# Mutations in a minibinder designed against MutT-like protein

The target was MutT-like protein: MLLYMSQPQEATSPPLHSVSVAGVVVREDGRLLAIRRADNGTWELPGGVLELDETPETGVAREVWEETGIRVEVDELTGVYKNTTRGIVALVFRCKPSGGVERTSSESTAVSWLTPDEVSERMAEVYAIRLLDALDGAGPHVRSHDGKHLIPAG

The starting design was a 75-residue minibinder: DDEEDEALIELIRYAFQNVDEYSEEELKEVMELAKDNVRAMHLLFNFYYYYKRNAKTEAEQTAARLLKAFLKRFL

Predicted structure:
């Protein structure tokens, strides 16, 4: 008690970030693997929270398998995306399918292969850009957003 | 402000330390309060990581499922 009172402390928690991983799975015909959410009908790429005991590449493969039934070979990092409102840093990798059969989960109503145009039409800009970034050969891209709009690079 | 943030953090901590006392709807409401607060979101990530590895009861498994679905909205 007295020791605590004898040394002033200005304790604040350091800034904390959460890390996610996602896969842009590109089929030979150029279509991209996507999931339609059961709760709101929106389309998203497969992905999830990166676990402490796995590499980013292993995490991508695990999430794609769990959510879609597709096995992948993970290629390279194609982008890093920070959600500034929520403190989330997403690591996104291009992948190619190597097996498995599409299946939904309790959280999805569809697992489908969408064209790049369908991705642009059906997904919010801040998420659609991740799939398009994986296709342009110019990566890796680094982008920030607030959940709705991209934020200019600083 | 800091006082509002601390109240939110304590609410989330209590709810997710005592998931058997809450309905699914109540847990969803608590998570929704967190959606625009970085510290609160990070705390939900920590609870998701914990329950994914350690859930034993039906209530804890439900918490893991709800956390996964909620967090996925923002990844």
């Amino acid at each position: 008690m007295l020791l605590y009172m004898s040394q002033p402390q200005e304790a604040t928690s350091p800034p904390l970030h959460s890390v996610s991983v996602a896969g842009v799975v590109v089929r030979e015909d150029g279509r991209l693997l996507a999931i339609r959410r059961a709760d709101n009908g929106t389309w998203e790429l497969p992905g999830g929270v990166l676990e402490l005991d796995e590499t980013p590449e292993t995490g991508v493969a695990r999430e794609v398998w769990e959510e879609t039934g597709i096995r992948v070979e993970v290629d390279e990092l194609t982008g890093v995306y920070k959600n500034t409102t929520r403190g989330i840093v997403a690591l996104v990798f291009r992948c190619k399918p190597s097996g498995g059969v599409e299946r939904t989960s309790s959280e999805s109503t569809a697992v489908s292969w969408l064209t790049p145009d369908e991705v642009s039409e059906r997904m919010a800009e801040v998420y659609a850009i991740r799939l398009l970034d994986a296709l342009d050969g110019a990566g890796p891209h680094v982008r920030s957003h607030d959940g709705k709009h991209l934020i200019p690079a600083g | 402000d800091d006082e509002e943030d601390e109240a939110l953090i304590e609410l989330i901590r209590y709810a997710f330390q005592n998931v058997d006392e809450y309905s699914e709807e109540e847990l969803k409401e608590v998570m929704e309060l967190a959606k625009d607060n970085v510290r609160a979101m990070h705390l939900l990530f920590n609870f998701y990581y914990y329950y994914k590895r350690n859930a034993k009861t039906e209530a804890e498994q439900t918490a893991a499922r709800l956390l996964k679905a909620f967090l996925k909205r923002f990844l």

All structures and binding effects described here are computed predictions, not experimental findings.

Variant 1. The binder bearing H42N was predicted to perform like its parent, the best design so far, which here was the starting sequence. H42, in binder helix 3, lay against target L16. Asparagine kept that contact and added a hydrogen bond to target S18, but with other contacts gained and lost there was no net benefit, and H42 stayed.

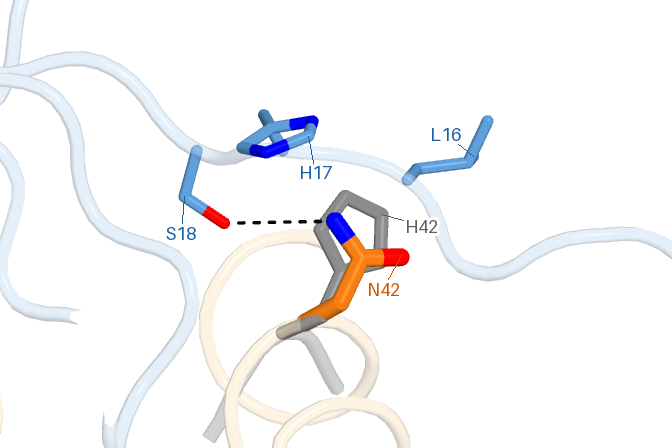
H42N near target L16, H17 and S18, with the old side chain in gray, the new one in orange and target residues in blue. Only one of the repeated predictions is pictured each time, with dashes for its possible hydrogen bonds; the text counts only contacts that most of the models share.

Variant 2. The V38R substitution was neutral for predicted affinity. V38, early in binder helix 3, touched target R86 and G87. Arginine also reached target T85 and hydrogen-bonded to the backbone of T84. The site evidently had room for a long, charged side chain but did not reward it, and the mutation was dropped.

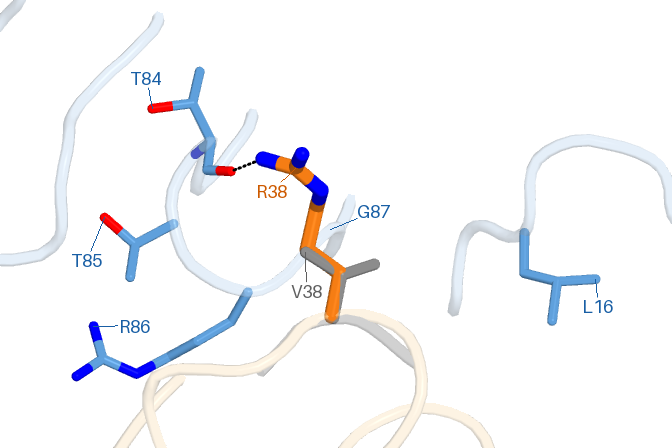
V38R beside target L16 and T84 through G87.

Variant 3. With V38L, H42R, F45D and K72Y, the modelled complex seemed more loosely bound. The binder shifted, and D45 gave up the phenylalanine's packing against target V49 and I88, only grazing S18. Binder Y72 traded salt bridges to target E44 and E67 for contacts with G48, V49 and E63. Placing a carboxylate near a hydrophobic patch was a plausible cost, although no mutation was isolated. All four were discarded.

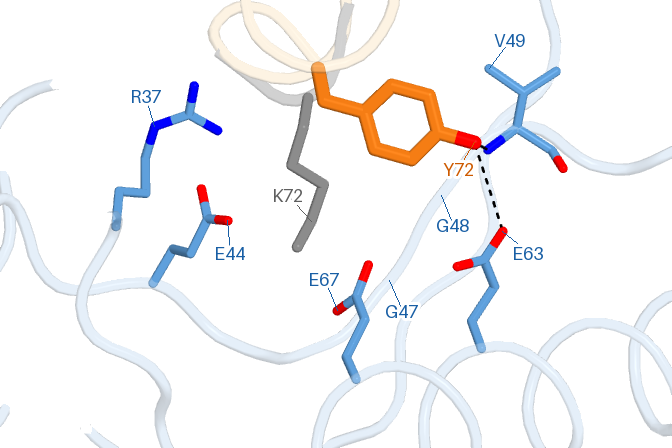
K72Y among target E44, G48, V49, E63 and E67.

Variant 4. For Y49R, K52P, R73H and L75F together, predicted affinity was maintained. Binder P52 lost the salt bridge to target E51, while binder H73 hydrogen-bonded to target R37 and D39, and the larger binder F75 extended its packing to target V49. Gains and losses may have cancelled, and the parent was unchanged.

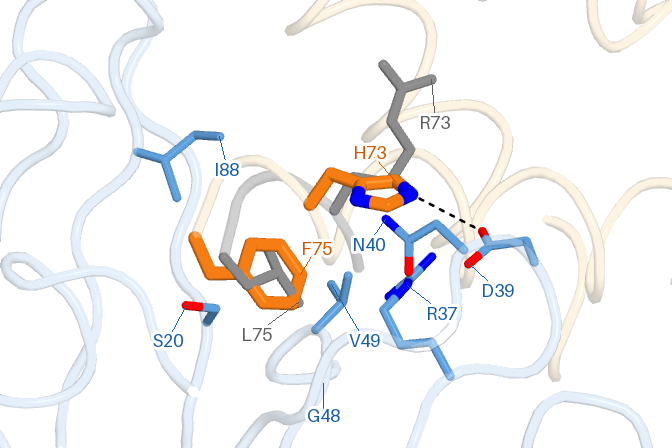
L75F and R73H with target S20, R37, D39, G48, V49 and I88.

Variant 5. L75G made the binder's predicted hold on the target weaker. The C-terminal leucine had rested against target S20, G48 and I88, whereas glycine kept only the backbone hydrogen bond to target R130. The missing side chain probably explained the decline, although binder K52 also lost its salt bridge to target E51. L75 was retained.

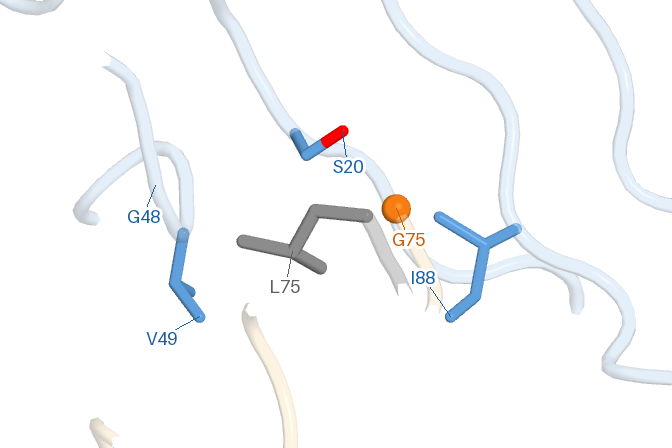
L75G near target S20, G48, V49 and I88.

Variant 6. The binder bearing L75D was predicted to match the parent. Aspartate lost the contacts with target G48 and I88 but formed a hydrogen bond to S20 and a salt bridge to R130. Set beside glycine, this suggested that polar interactions could substitute for hydrophobic packing here, provided some side chain engaged the target. The mutation was not adopted.

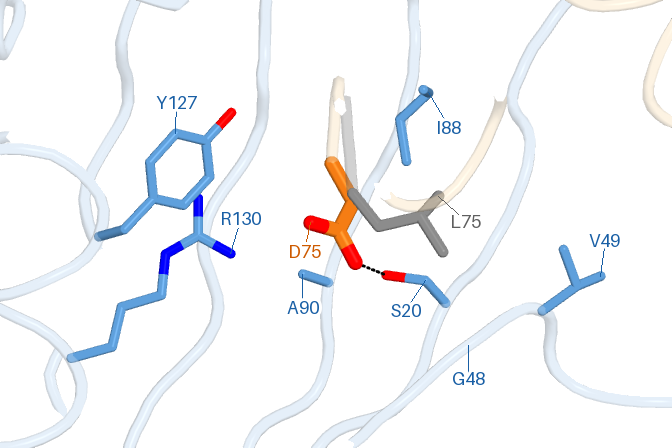
L75D with target S20, G48, I88, Y127 and R130.

Variant 7. The F74N substitution enhanced predicted affinity. F74, in binder helix 4, had leaned on target R86 and made a backbone hydrogen bond to target N83. In a shifted pose, asparagine hydrogen-bonded to R86 through both backbone and side chain, and binder Y48 gained a hydrogen bond to target E51. An amide oxygen suits arginine's hydrogen-bond donors, though the repositioning may have mattered as much. This variant became the parent.

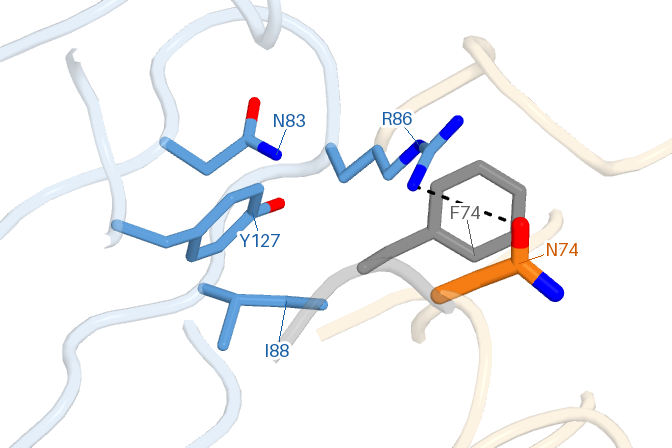
F74N beside target N83, R86, I88 and Y127.

Variant 8. With R73Q, the computed complex seemed more loosely bound. In the new parent, binder R73 packed against target R37 and D39 and formed a salt bridge with the latter. Glutamine removed the like-charge pairing with R37 but offered D39 only a hydrogen bond, and binder N74 lost its contacts with target R86. Either loss could have contributed, and R73 stayed.

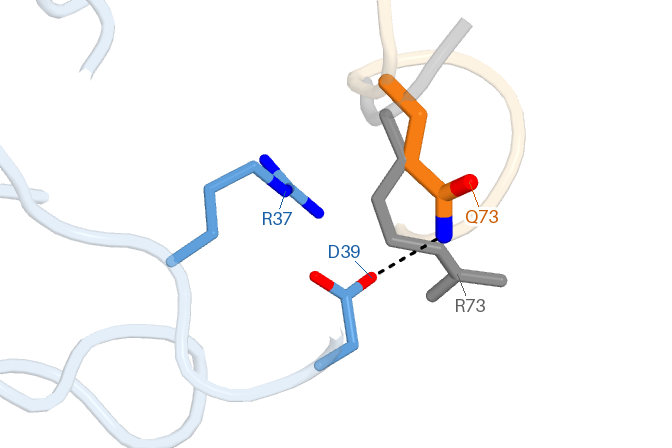
R73Q with target R37 and D39.

Variant 9. For F45Y, predicted affinity worsened sharply. F45, in binder helix 3, had nestled against target S18, V49 and I88. The tyrosine variant could not be placed reliably on the target, so its contacts were unknown. This largely nonpolar site may have lacked the space or a suitable partner for the added hydroxyl. The mutation was rejected.

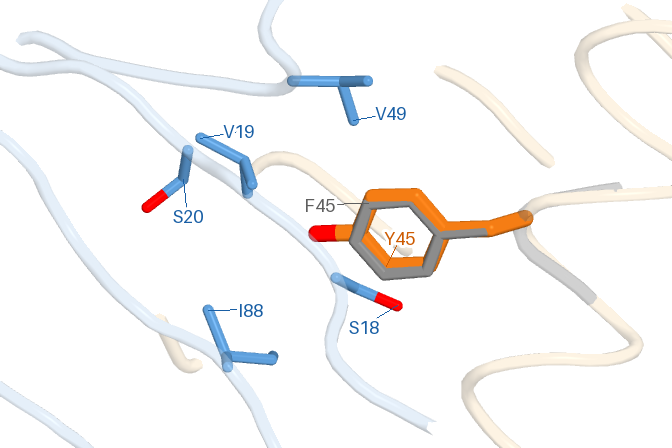
F45Y with target S18, V19, S20, V49 and I88.

Variant 10. N46V made no appreciable difference to predicted binding. Neither asparagine nor valine at this helix 3 position held a lasting contact with the target. Binder K35 regained a backbone hydrogen bond to target R86 without evident benefit, and the parent stood.

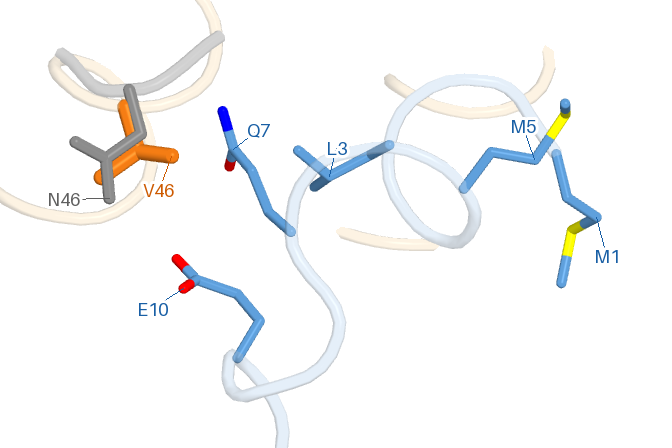
N46V with target M1, L3, M5, Q7 and E10.

Variant 11. The binder bearing V38A was predicted to outperform the parent. Valine had touched target L16, R86 and G87. Alanine kept only R86 among these but formed a backbone-to-backbone hydrogen bond with target T85. Binder K35 gained a backbone hydrogen bond to R86, while binder N74 lost its side-chain one. The smaller residue probably let the main chain settle closer to the target loop. V38A joined F74N in the parent.

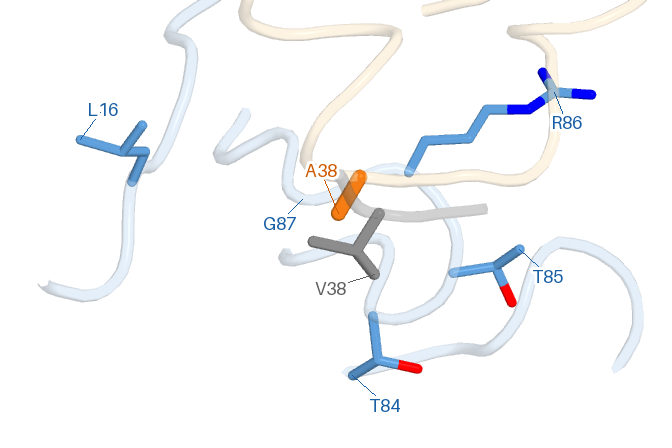
V38A beside target L16 and T84 through G87.

Variant 12. The E6A substitution was neutral with respect to computed affinity. Neither side chain at this position in binder helix 1 engaged the target consistently, so removing the charge had little to disturb. It was not carried forward.

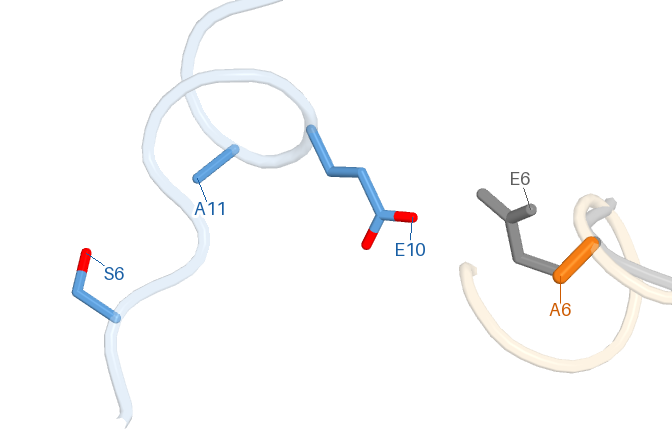
E6A with target S6, E10 and A11.

Variant 13. With K28E, the modelled complex seemed just as tightly bound. This residue in binder helix 2 lay away from the target before and after, which probably explained why even a charge reversal was tolerated. The parent kept K28.

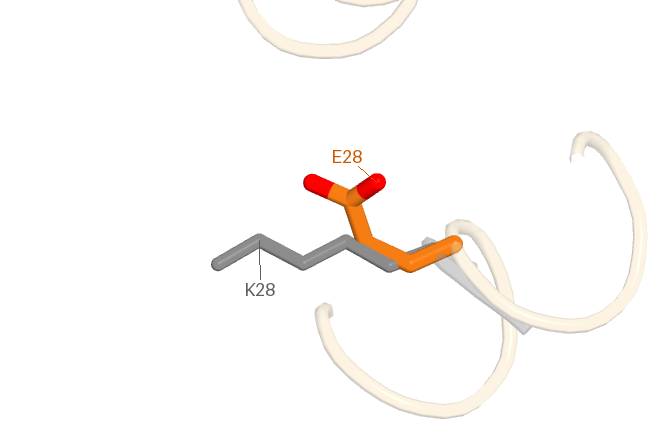
K28E, with no target residue near enough to be drawn.

Variant 14. For K35D, D36Q, R39H and R73D together, predicted affinity fell steeply. Binder D35 and D73 formed salt bridges with target R86 and R37, respectively, but those from binder D36 to target R86 and binder R73 to target D39 disappeared. Binder position 39 remained without stable contacts. The pose shifted, separating binder Y48 from target E51 and binder Y49 from target V49. The new charge pairs apparently could not offset the wider disruption, which could not be traced to one mutation. The set was discarded.

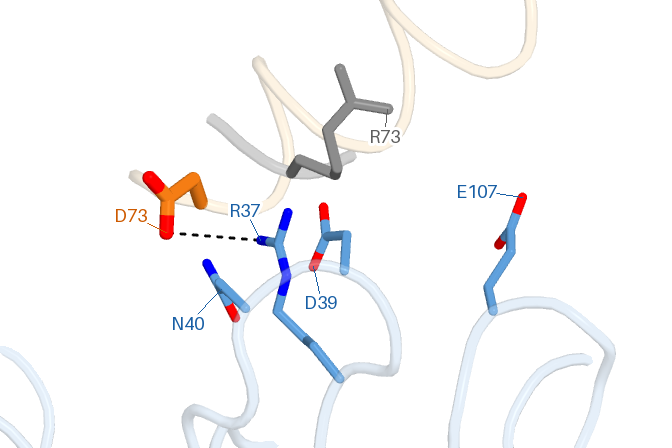
R73D with target R37, D39, N40 and E107.

Variant 15. K72H left predicted binding essentially unchanged. K72, in binder helix 4, had formed salt bridges with target E63 and E67. Histidine instead lay against target G48 and V49 and hydrogen-bonded to E67 and the V49 backbone. Ring packing and hydrogen bonds seemed to compensate for the lost charge pairs, and lysine stayed in the parent.

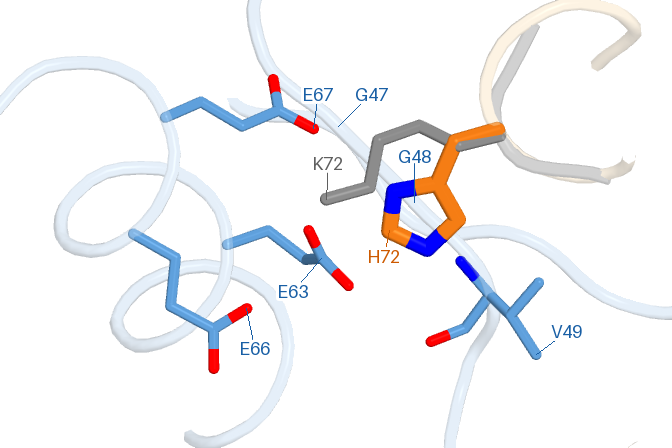
K72H among target G48, V49, E63, E66 and E67.

Variant 16. The binder bearing D36N was expected to perform like the parent. This binder loop residue stayed against target T85, while its salt bridge to target R86 became a hydrogen bond. A neutral polar group of similar shape therefore appeared sufficient. The mutation was not kept.

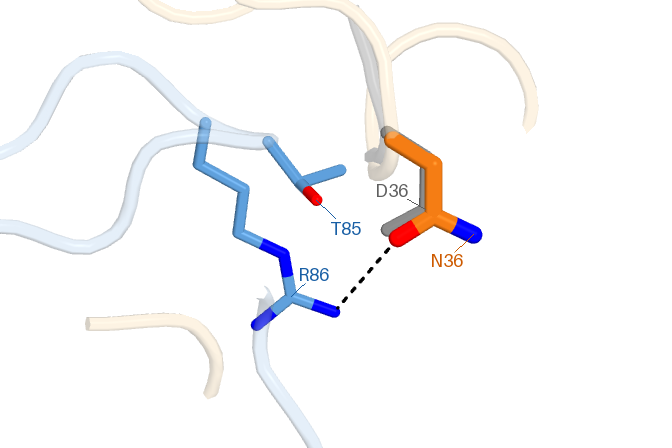
D36N beside target T85 and R86.

Variant 17. The E6N substitution had no clear effect on predicted affinity. Like glutamate and alanine before it, asparagine at this helix 1 site found no regular partner on the target, and the parent was retained.

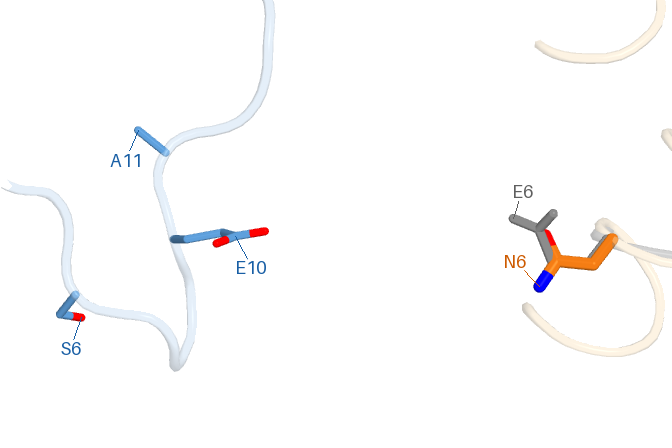
E6N with target S6, E10 and A11.

Variant 18. With R13E, L43A, N46Q and A64V, the modelled complex seemed more tightly bound. None of these positions, spread over binder helices 1, 3 and 4, made persistent target contacts before or after, and binder H42 lost a hydrogen bond to target S18. The contacts did not explain the gain, and no single mutation could be credited. All four passed into the parent.

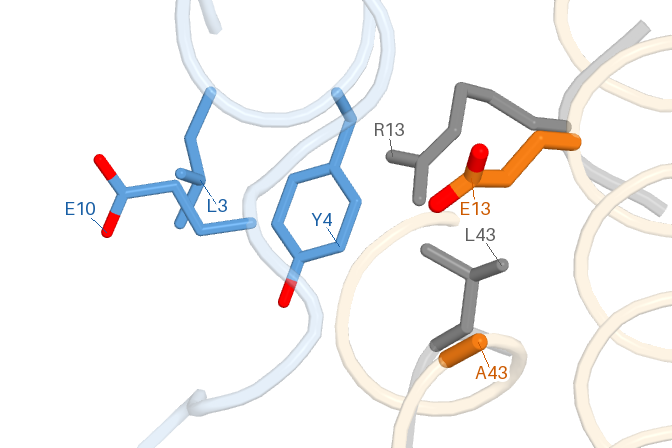
R13E and L43A with target L3, Y4 and E10.

Variant 19. For M41I, predicted affinity worsened. M41, in binder helix 3, had rested on target R86. Isoleucine kept that contact and added target I88, so the contacts gave no reason for the decline. A β-branched side chain may have fitted less comfortably than flexible methionine, which was retained.

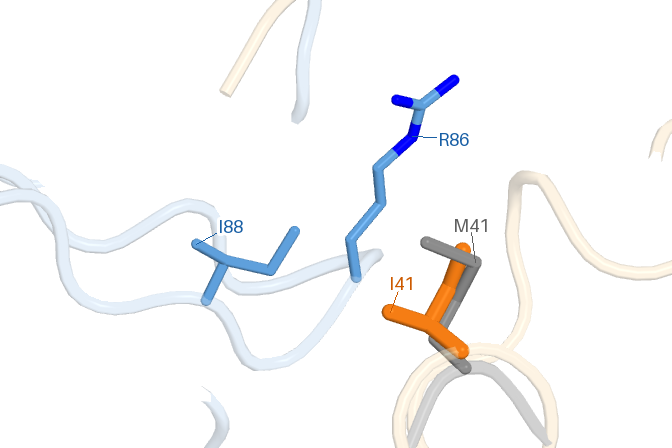
M41I beside target R86 and I88.

The best design overall was variant 18, which carried R13E, V38A, L43A, N46Q, A64V and F74N. It was predicted to bind far better than the starting design, and its interface was modelled with confidence.

Its sequence was: DDEEDEALIELIEYAFQNVDEYSEEELKEVMELAKDNARAMHALFQFYYYYKRNAKTEAEQTAVRLLKAFLKRNL

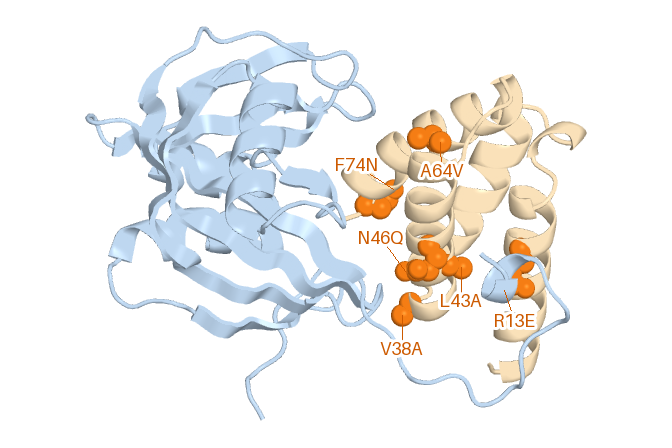
The final complex, with the target in pale blue, the binder in pale orange and side chains that differ from the start as orange spheres.

The predictions favored a binder that combined hydrophobic packing around target V49 and I88 with a close, polar fit to the target loop at T85 and R86. On the binder, this meant phenylalanine at 45 and a side chain that engaged the target at 75, where leucine or aspartate served. Against the loop, they favored a small alanine at 38, methionine at 41, asparagine at 74 and a hydrogen-bond acceptor, aspartate or asparagine, at 36.

Around these sites, the predictions favored binder R73 opposite target D39 and accepted lysine or histidine at 72 near target E67. Binder Y48, Y49 and K52 also lined target V49 through L52, but were never mutated singly. The changes to avoid were tyrosine at 45, glycine at 75, isoleucine at 41 and glutamine at 73, along with the combinations that placed aspartate at 45 or 73. Added contacts alone were a poor guide to predicted affinity.